Researcher: The target is a bacterial alkyl hydroperoxide reductase, and the binder is an 84-residue minibinder.

Target sequence: MKKLITASFFAFTLALTGCQNSPTVSQKSPTVLQNAAEAATPVRVGSPAPEFTATDSNGKSHKLSDFKGKTVVLEWTNHQCPFVRKHYESNNMQQLQKDATSKGVVWLSVISSAQGQQGYLTPQEANEQTKTRNASPTAVLLDPNGQIGRLYQARTTPHMFVIDKKGVLQYAGAIDDKPSTNSADVKSSKNYVSDAVNSVLQGKAVANSTTQPYGCSVKYGS

Starting binder: EELIENGLTEEQLEEMLEVIEERKEEYKENEEAFEKGVEEIKEYLKEKGVKLNKFAAENLVDIMYQLVMRPGSISPEEFSKYIQ

The predicted pose of the binder on its target:
């Protein structure tokens, strides 16, 4: 009979919560998880998406509530992350952005990398990256203090959220079902964001409403 | 930030990926062992004349995490591209 090394069979059933379920890209410290849960409304599919105000790369201020009446996609991104580069080098992300915005969807790319960390961009650099990659988000939101990222519990880049026209979160998770850096996988992948957007626009339930995100850890500051 | 100056041979890249994959269960269960594994790979690269800038070193961590969680998901070519 083989025992797993995890032989964590002392089964502390430390069913104390949350830490056990996200060993890879979980929140920063297990010791504060309980306090974070008590202090903030958790992001949850089927509930109102958390409100925020953010400045975009052109200096324009946006509130999430200003987009009531429209479907909103939030894309957490880091342009130097291999998992993000997979989707931009394959043109997958650009096609998603174009398809969604052509249907009236608001696409917000969110940069939560702190200054000095991978993926940090000044407003001008963010605009240059958008241009160079032929990306077409509605806006690029700058979140260098990580307030929005932490509010949404964004763990990876990419980490994707779809919010319906009533402001209710309908999808949270991965962009697709192929957690790799290989651009060739895009053609054979099931795109969860495309499926979620299409379902939401048709007023239908999202079949895979929550998935495990994959990518680089979000480069929050201290 | 300075990029990696020299490429590795495909054989050297394959050897590094094999080591990571052989030790994946240890890395999955032991954060200290994972962190040591990252440092060992950095030392190996340094010995081969490869200098990682800060961002390439961060990519190494994220890619190792991917390999631990999904063995075989990253080719030698992809690995080289993202640590250079």
């Amino acid at each position: 009979m083989k025992k797993l090394i995890t032989a964590s069979f002392f089964a502390f059933t430390l069913a104390l919560t949350g830490c056990q379920n996200s060993p890879t890209v979980s929140q920063k410290s297990p010791t504060v998880l309980q306090n974070a849960a008590e202090a903030a409304t958790p992001v949850r599919v089927g509930s109102p998406a958390p409100e925020f105000t953010a400045t975009d790369s052109n200096g324009k201020s946006h509130k999430l509530s200003d987009f009531k009446g429209k479907t909103v996609v939030l894309e957490w991104t880091n342009h130097q992350c291999p998992f993000v580069r997979k989707h931009y080098e394959s043109n997958n992300m650009q096609q998603l952005q174009k398809d969604a915005t052509s249907k009236g969807v608001v696409w917000l790319s969110v940069i939560s990398s702190a200054q000095g960390q991978q993926g940090y961009l000044t407003p001008q650099e963010a605009n240059e990256q958008t241009k160079t990659r032929n990306a077409s988000p509605t806006a690029v939101l700058l979140d260098p203090n990580g307030q929005i990222g932490r509010l949404y519990q964004a763990r990876t880049t990419p980490h994707m959220f779809v919010i319906d026209k009533k402001g209710v979160l309908q999808y949270a998770g991965a962009i697709d079902d192929k957690p790799s850096t290989n651009s060739a996988d895009v053609k054979s992948s099931k795109n969860y964001v495309s499926d979620a957007v299409n379902s939401v626009l048709q007023g239908k339930a999202v079949a895979n409403s929550t998935t495990q995100p994959y990518g680089c850890s979000v480069k929050y500051g201290s | 930030e300075e990029l990696i100056e020299n490429g590795l041979t495909e054989e050297q890249l394959e050897e590094m990926l094999e080591v990571i994959e052989e030790r994946k269960e240890e890395y999955k269960e032991n954060e200290e062992a994972f962190e040591k594994g990252v440092e060992e790979i950095k030392e190996y690269l340094k010995e081969k004349g490869v200098k990682l800038n800060k961002f390439a070193a961060e990519n190494l961590v994220d890619i190792m995490y991917q390999l631990v969680m999904r063995p075989g998901s990253i080719s030698p070519e992809e690995f080289s591209k993202y640590i250079q």

Where do they meet?

Modeller: Mainly on target loops around Gln118, Pro179 and Cys216, and a helix bearing Pro82 and Phe83, which face the binder's third and fourth helices. All structures and binding effects discussed here are computed predictions rather than measurements.

Researcher: The first candidate is Glu29Tyr/Glu58His. Glu29, in helix 1, has no lasting target contact, while Glu58, in helix 3, rests against target Gln118. What happens?

Modeller: The pair comes out behind in the prediction, so the starting design remains the running best. The model cannot place this binder reliably, and neither change can be singled out.

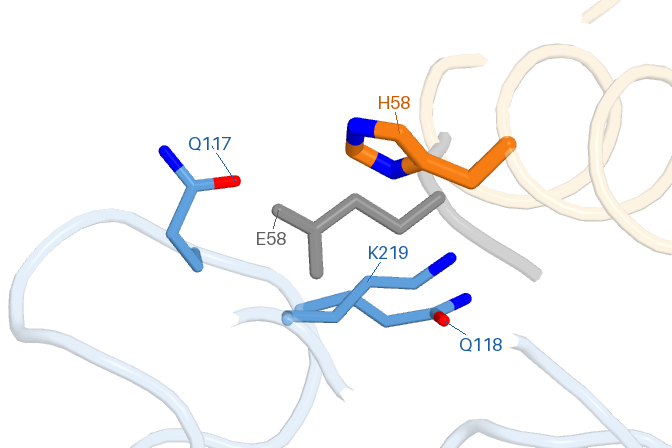
Glu58His near target Gln117, Gln118 and Lys219, with the old side chain gray, the new one orange and target residues blue. Only one of the repeated predictions is pictured each time, with dashes for its possible hydrogen bonds; the text follows the consensus of the predictions, so the two can differ.

Researcher: What about Glu58Gln/Gln66Met? Glu58 touches target Gln118; Gln66, also in helix 3, contacts target Phe83 and hydrogen-bonds to the Pro179 backbone.

Modeller: Predicted affinity increases greatly, and both changes carry forward. Gln58 hydrogen-bonds to target Gln117, while Met66 nestles against target Phe83, Pro179 and Tyr214. Flexible, nonpolar methionine plausibly suits those rings better than an amide does, though either change could supply the gain.

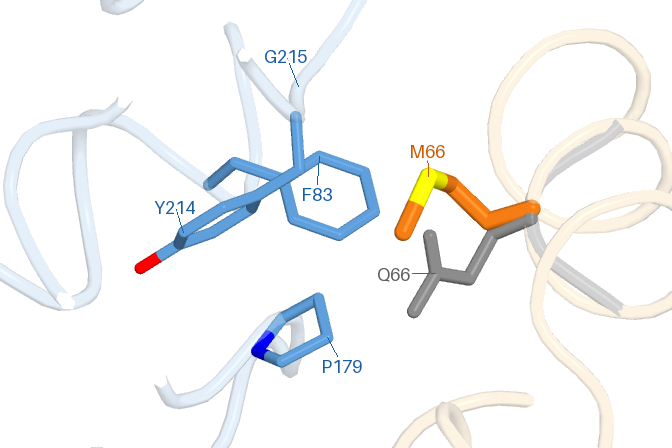
Gln66Met beside target Phe83, Pro179 and Tyr214, with the old binder overlaid on the new pose.

Researcher: And Glu40Ala, in helix 2? The glutamate only grazes target Phe9 and Phe12.

Modeller: That is expected to reduce affinity and is dropped. Ala40 holds no steady contact and the binder shifts, but such faint original contacts hardly explain the loss.

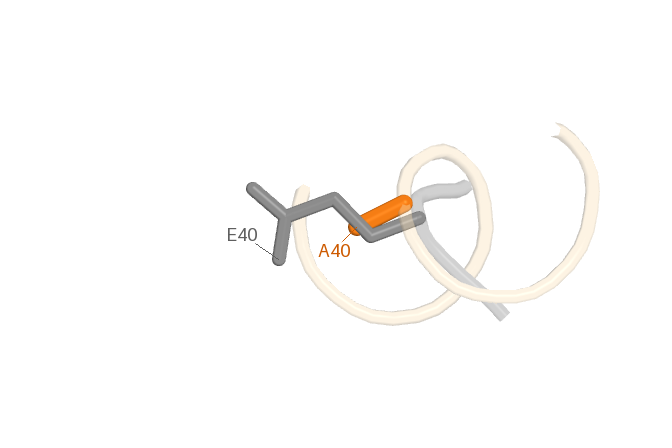
Glu40Ala, with the old binder overlaid on the new pose and no target residue near enough to draw.

Researcher: Arg70Tyr changes a loop residue that lies against target Pro179 and Gln212, hydrogen-bonding to the latter's backbone. How does it fare?

Modeller: It comes out ahead in the prediction and joins the running best. Tyr70 keeps only the Pro179 contact, but the pose adjusts and binder Ser73 gains a backbone-to-backbone hydrogen bond with target Thr181. Both that bond and an aromatic ring against proline may help.

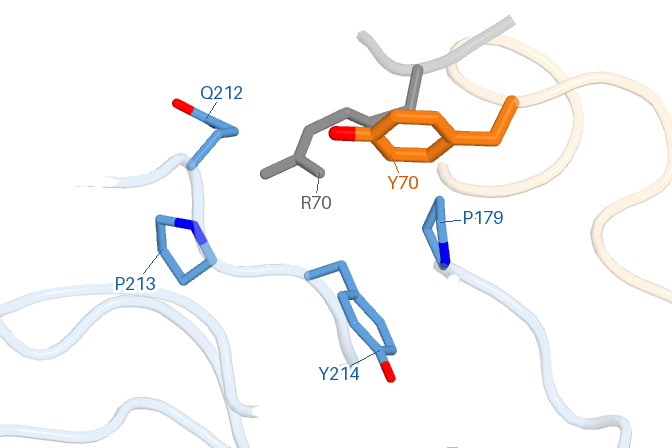
Arg70Tyr with target Pro179, Gln212, Pro213 and Tyr214.

Researcher: What does Phe55Ile do? In helix 3, Phe55 covers target Gln80, Gln117 and Gln118, and its backbone hydrogen-bonds to Gln118.

Modeller: Predicted affinity decreases sharply, so Phe55 stays. Ile55 reaches only Gln118. As the binder moves, its Ser73 gains a hydrogen bond to target Thr181, but its Lys54 and Gln58 lose bonds to the target backbone, and its Asn59 leaves target Pro82. A short, branched side chain probably cannot replace the ring's broad face.

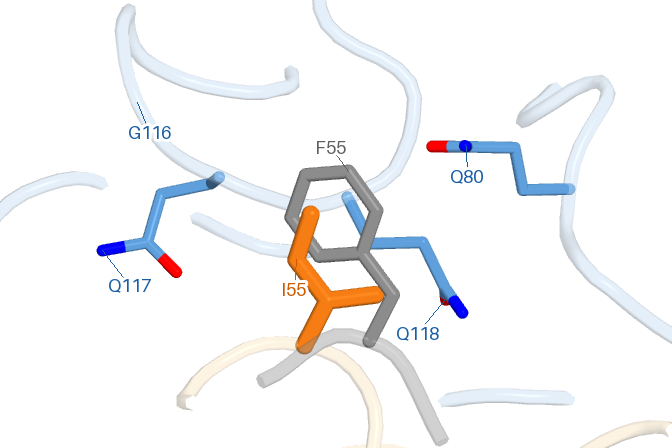
Phe55Ile with target Gln80, Gly116, Gln117 and Gln118.

Researcher: In helix 4, Glu78 hydrogen-bonds to target Thr181 and touches both it and Asn182. What about Glu78Asp?

Modeller: This candidate is more likely to bind, by the model, and becomes the running best. Asp78 keeps the bond and packing with Thr181 but lets go of Asn182. The shorter acid may let the helix settle more comfortably, although no added contact accounts for the gain.

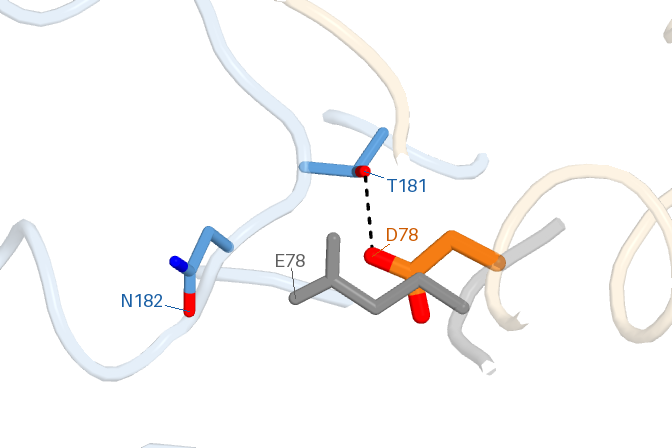
Glu78Asp with target Thr181 and Asn182.

Researcher: Phe55Tyr adds a hydroxyl to the ring lying across those three target glutamines. What follows?

Modeller: It is expected to reduce affinity and is not kept. Tyr55 touches only target Gln118, and in the shifted pose binder Tyr82 leaves target Thr181. Together with isoleucine, this suggests a site fitted to phenylalanine's particular shape.

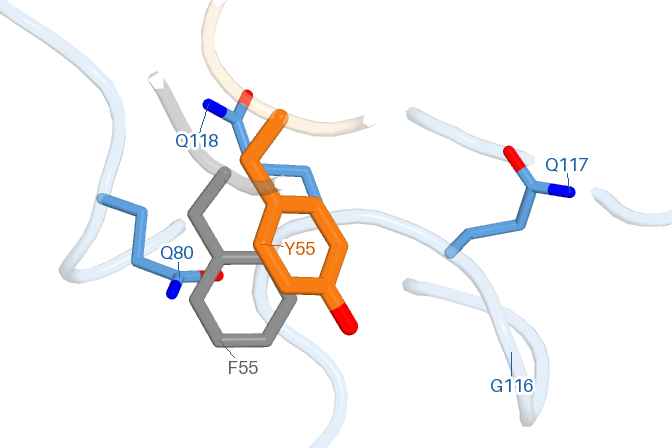
Phe55Tyr with target Gln80, Gly116, Gln117 and Gln118.

Researcher: And Tyr82Ala? This helix 4 tyrosine leans on target Pro82, Arg85 and Thr181.

Modeller: Predicted affinity decreases, so tyrosine stays. Ala82 retains only Pro82. The binder shifts, its Gln58 losing a bond to the target Gln118 backbone and its Lys81 parting from target Arg85 and Glu89. The large ring probably braces this helix.

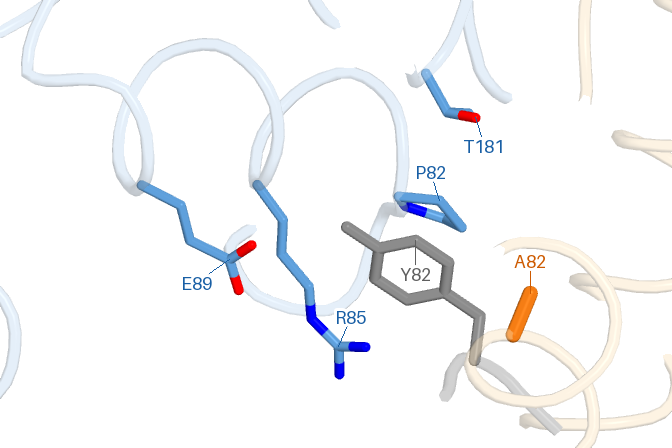
Tyr82Ala with target Pro82, Arg85, Glu89 and Thr181.

Researcher: Asp62, in helix 3, touches target Cys216, hydrogen-bonds to the backbone and side chain of Ser217, and forms a salt bridge with Lys219. How does Asp62Ser do?

Modeller: It comes out far behind in the prediction and is set aside. No dependable pose emerges. Serine is shorter and uncharged, so it presumably cannot sustain that polar network.

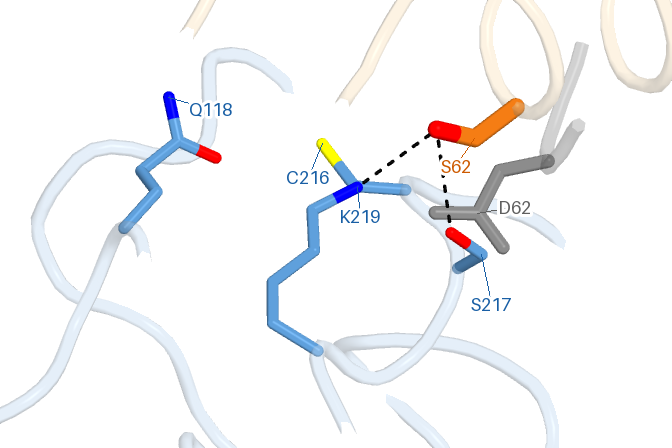
Asp62Ser with target Gln118, Cys216, Ser217 and Lys219.

Researcher: What about Glu32Gln, at a helix 2 position without persistent target contact?

Modeller: By the model, it is much less likely to bind, so Glu32 remains. Gln32 makes no lasting contact either, yet the binder adopts a different pose. Local contacts do not explain this.

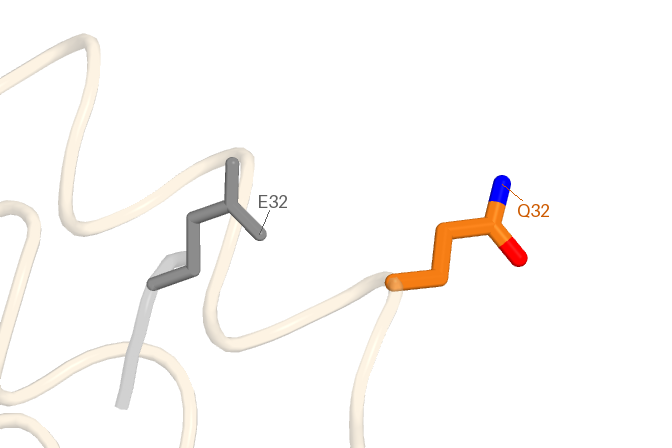
Glu32Gln, with the old binder overlaid on the new pose and no target residue within drawing range.

Researcher: How does Glu40Ala fare on the present running best, where Glu40 just brushes target Phe9?

Modeller: Predicted affinity decreases again, and glutamate stays. The pose shifts and Ala40 meets target Phe12, so a new nonpolar contact need not mean an overall gain.

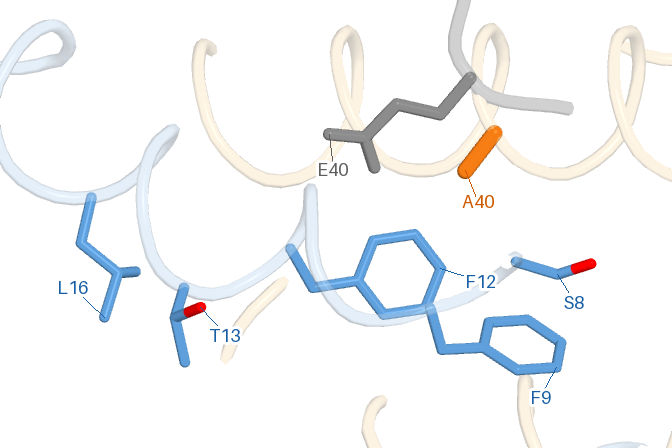
Glu40Ala with target Ser8, Phe9, Phe12, Thr13 and Leu16.

Researcher: And Lys81His? In helix 4, Lys81 pairs with target Glu89 but also sits near the target's positive Arg85.

Modeller: Histidine comes out behind in the prediction and is discarded. It only skims Arg85, the salt bridge disappears, and binder Tyr82 loses target Thr181. Lysine's reach and charge seem to outweigh the nearby repulsion.

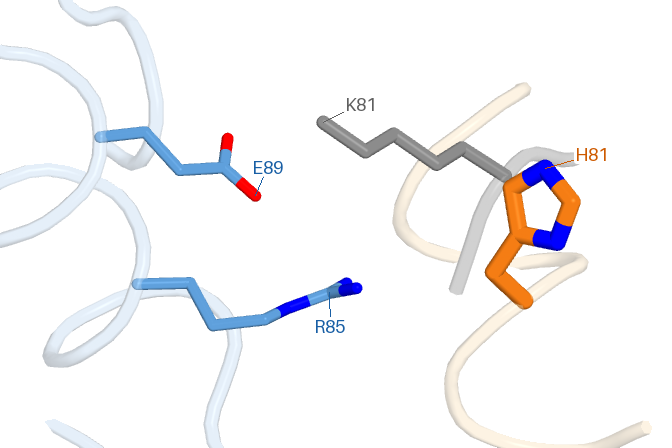
Lys81His with target Arg85 and Glu89.

Researcher: What of Met16Val/Glu40Thr? Met16, in helix 1, lightly touches target Ile5, as Glu40 does target Phe9.

Modeller: The pair is expected to reduce affinity greatly, leaving the running best unchanged. Neither new residue holds a contact, and the binder's Phe55 backbone loses its bond to target Gln118. Both replacements branch near the backbone, which may unsettle their helices, but their effects cannot be separated.

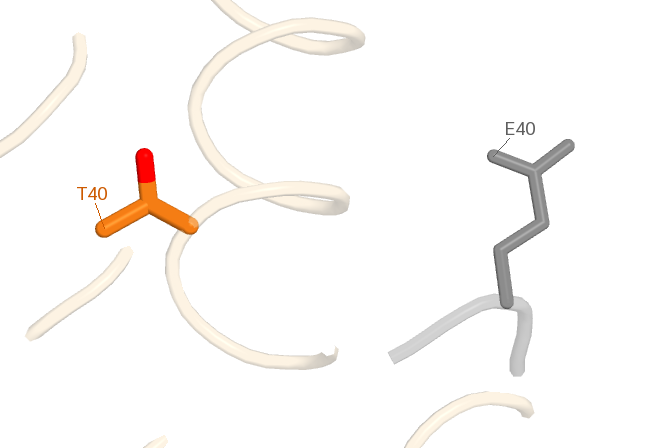
Glu40Thr, with the old binder overlaid on the new pose and no target residue close enough to show.

Researcher: Gln12Asn/Asp62Glu alters a helix 1 residue grazing target Met1 and Ile5, plus the aspartate engaging target Cys216, Ser217 and Lys219. The result?

Modeller: Predicted affinity decreases steeply, and neither change is kept. The binder's placement becomes uncertain. Glutamate preserves the charge, so its extra length may spoil the hydrogen-bond geometry, though Asn12 could contribute.

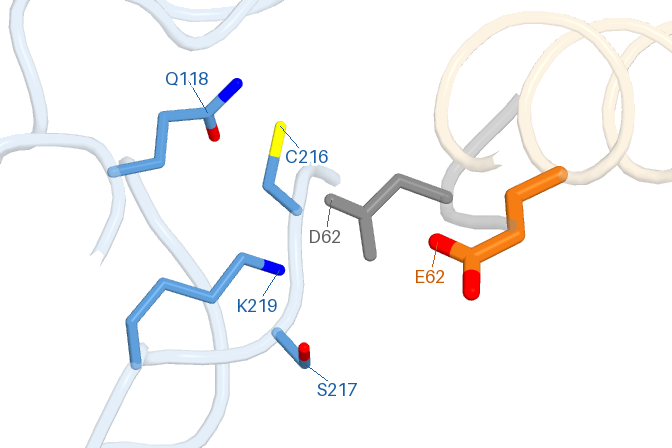
Asp62Glu overlaid on the earlier pose, with target Gln118, Cys216, Ser217 and Lys219.

Researcher: And Asp62Asn/Ser73Leu? That changes the same aspartate and the loop serine whose backbone bonds to target Thr181.

Modeller: This candidate is far less likely to bind, by the model, and is dropped. It has no reliable pose. Asparagine matches aspartate's size but lacks the charge to pair with target Lys219, a plausible cause, although leucine may share responsibility.

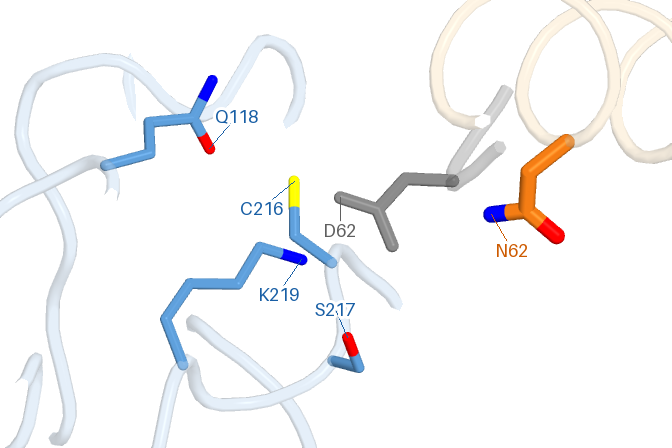
Asp62Asn overlaid on the earlier pose, with target Gln118, Cys216, Ser217 and Lys219.

Researcher: What about Met16Tyr/Ser73Asn, where Met16 brushes target Ile5 and Ser73 has that backbone bond?

Modeller: It comes out far behind in the prediction and is not adopted. Tyr16 reaches target Phe9, but Asn73 loses target Thr181. The shift also breaks binder Phe55's bond to target Gln118, Met66's contact with target Pro179 and Lys81's bridge to target Glu89. Either the bulkier ring or an altered loop shape could be displacing the binder.

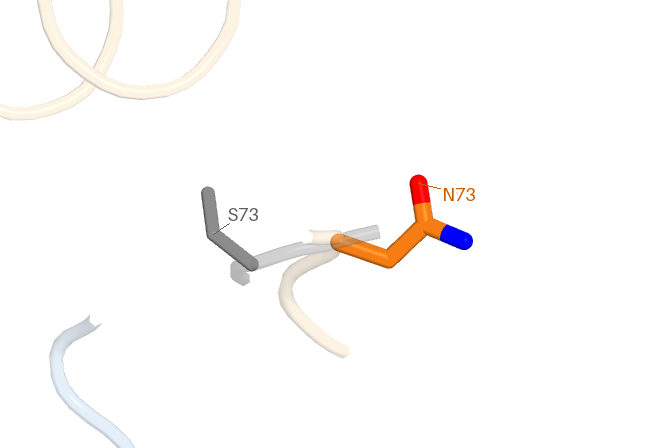
Ser73Asn, with the old binder overlaid on the new pose and no target residue near enough to appear.

Researcher: Which design is best overall?

Modeller: The one carrying Glu58Gln/Gln66Met/Arg70Tyr/Glu78Asp. Its interface is confidently modelled, and together these changes are expected to enhance affinity greatly over the start.

Its sequence: EELIENGLTEEQLEEMLEVIEERKEEYKENEEAFEKGVEEIKEYLKEKGVKLNKFAAQNLVDIMYMLVMYPGSISPEDFSKYIQ

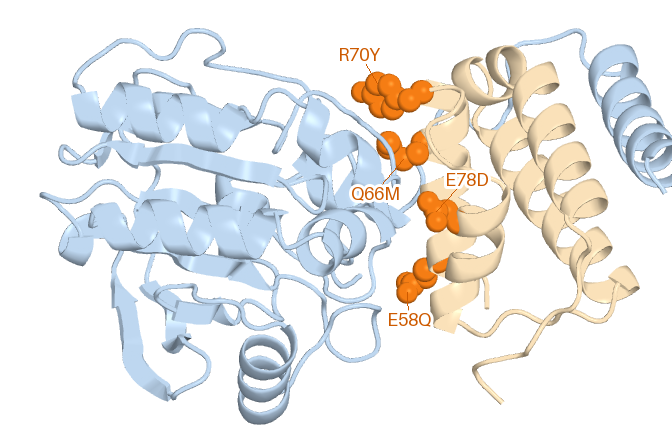
The whole final complex, with the target pale blue, the binder pale orange and side chains that differ from the start as orange spheres.

Researcher: So what does this target want from a binder?

Modeller: The predictions favor a helix 3 with phenylalanine at 55 against the target's glutamines, and a short acid, aspartate, at 62 facing target Ser217 and Lys219. They also favor, as a pair, a neutral amide at 58 and methionine at 66, the latter against target Phe83, Pro179 and Tyr214.

In the binder's following loop, they prefer tyrosine at 70 on target Pro179, with Ser73 positioned for a backbone bond to target Thr181. Helix 4 does best with aspartate at 78 for that same threonine, lysine at 81 for target Glu89, and tyrosine at 82 across target Pro82 and Arg85.

They disfavor branching or an added hydroxyl at 55, shrinking 82 and losing the salt bridge at 81. Every candidate that alters the length or charge at 62 falls far behind. Even binder Glu32 and Glu40, with little or no target contact, are predicted to be better left alone than replaced as they are here.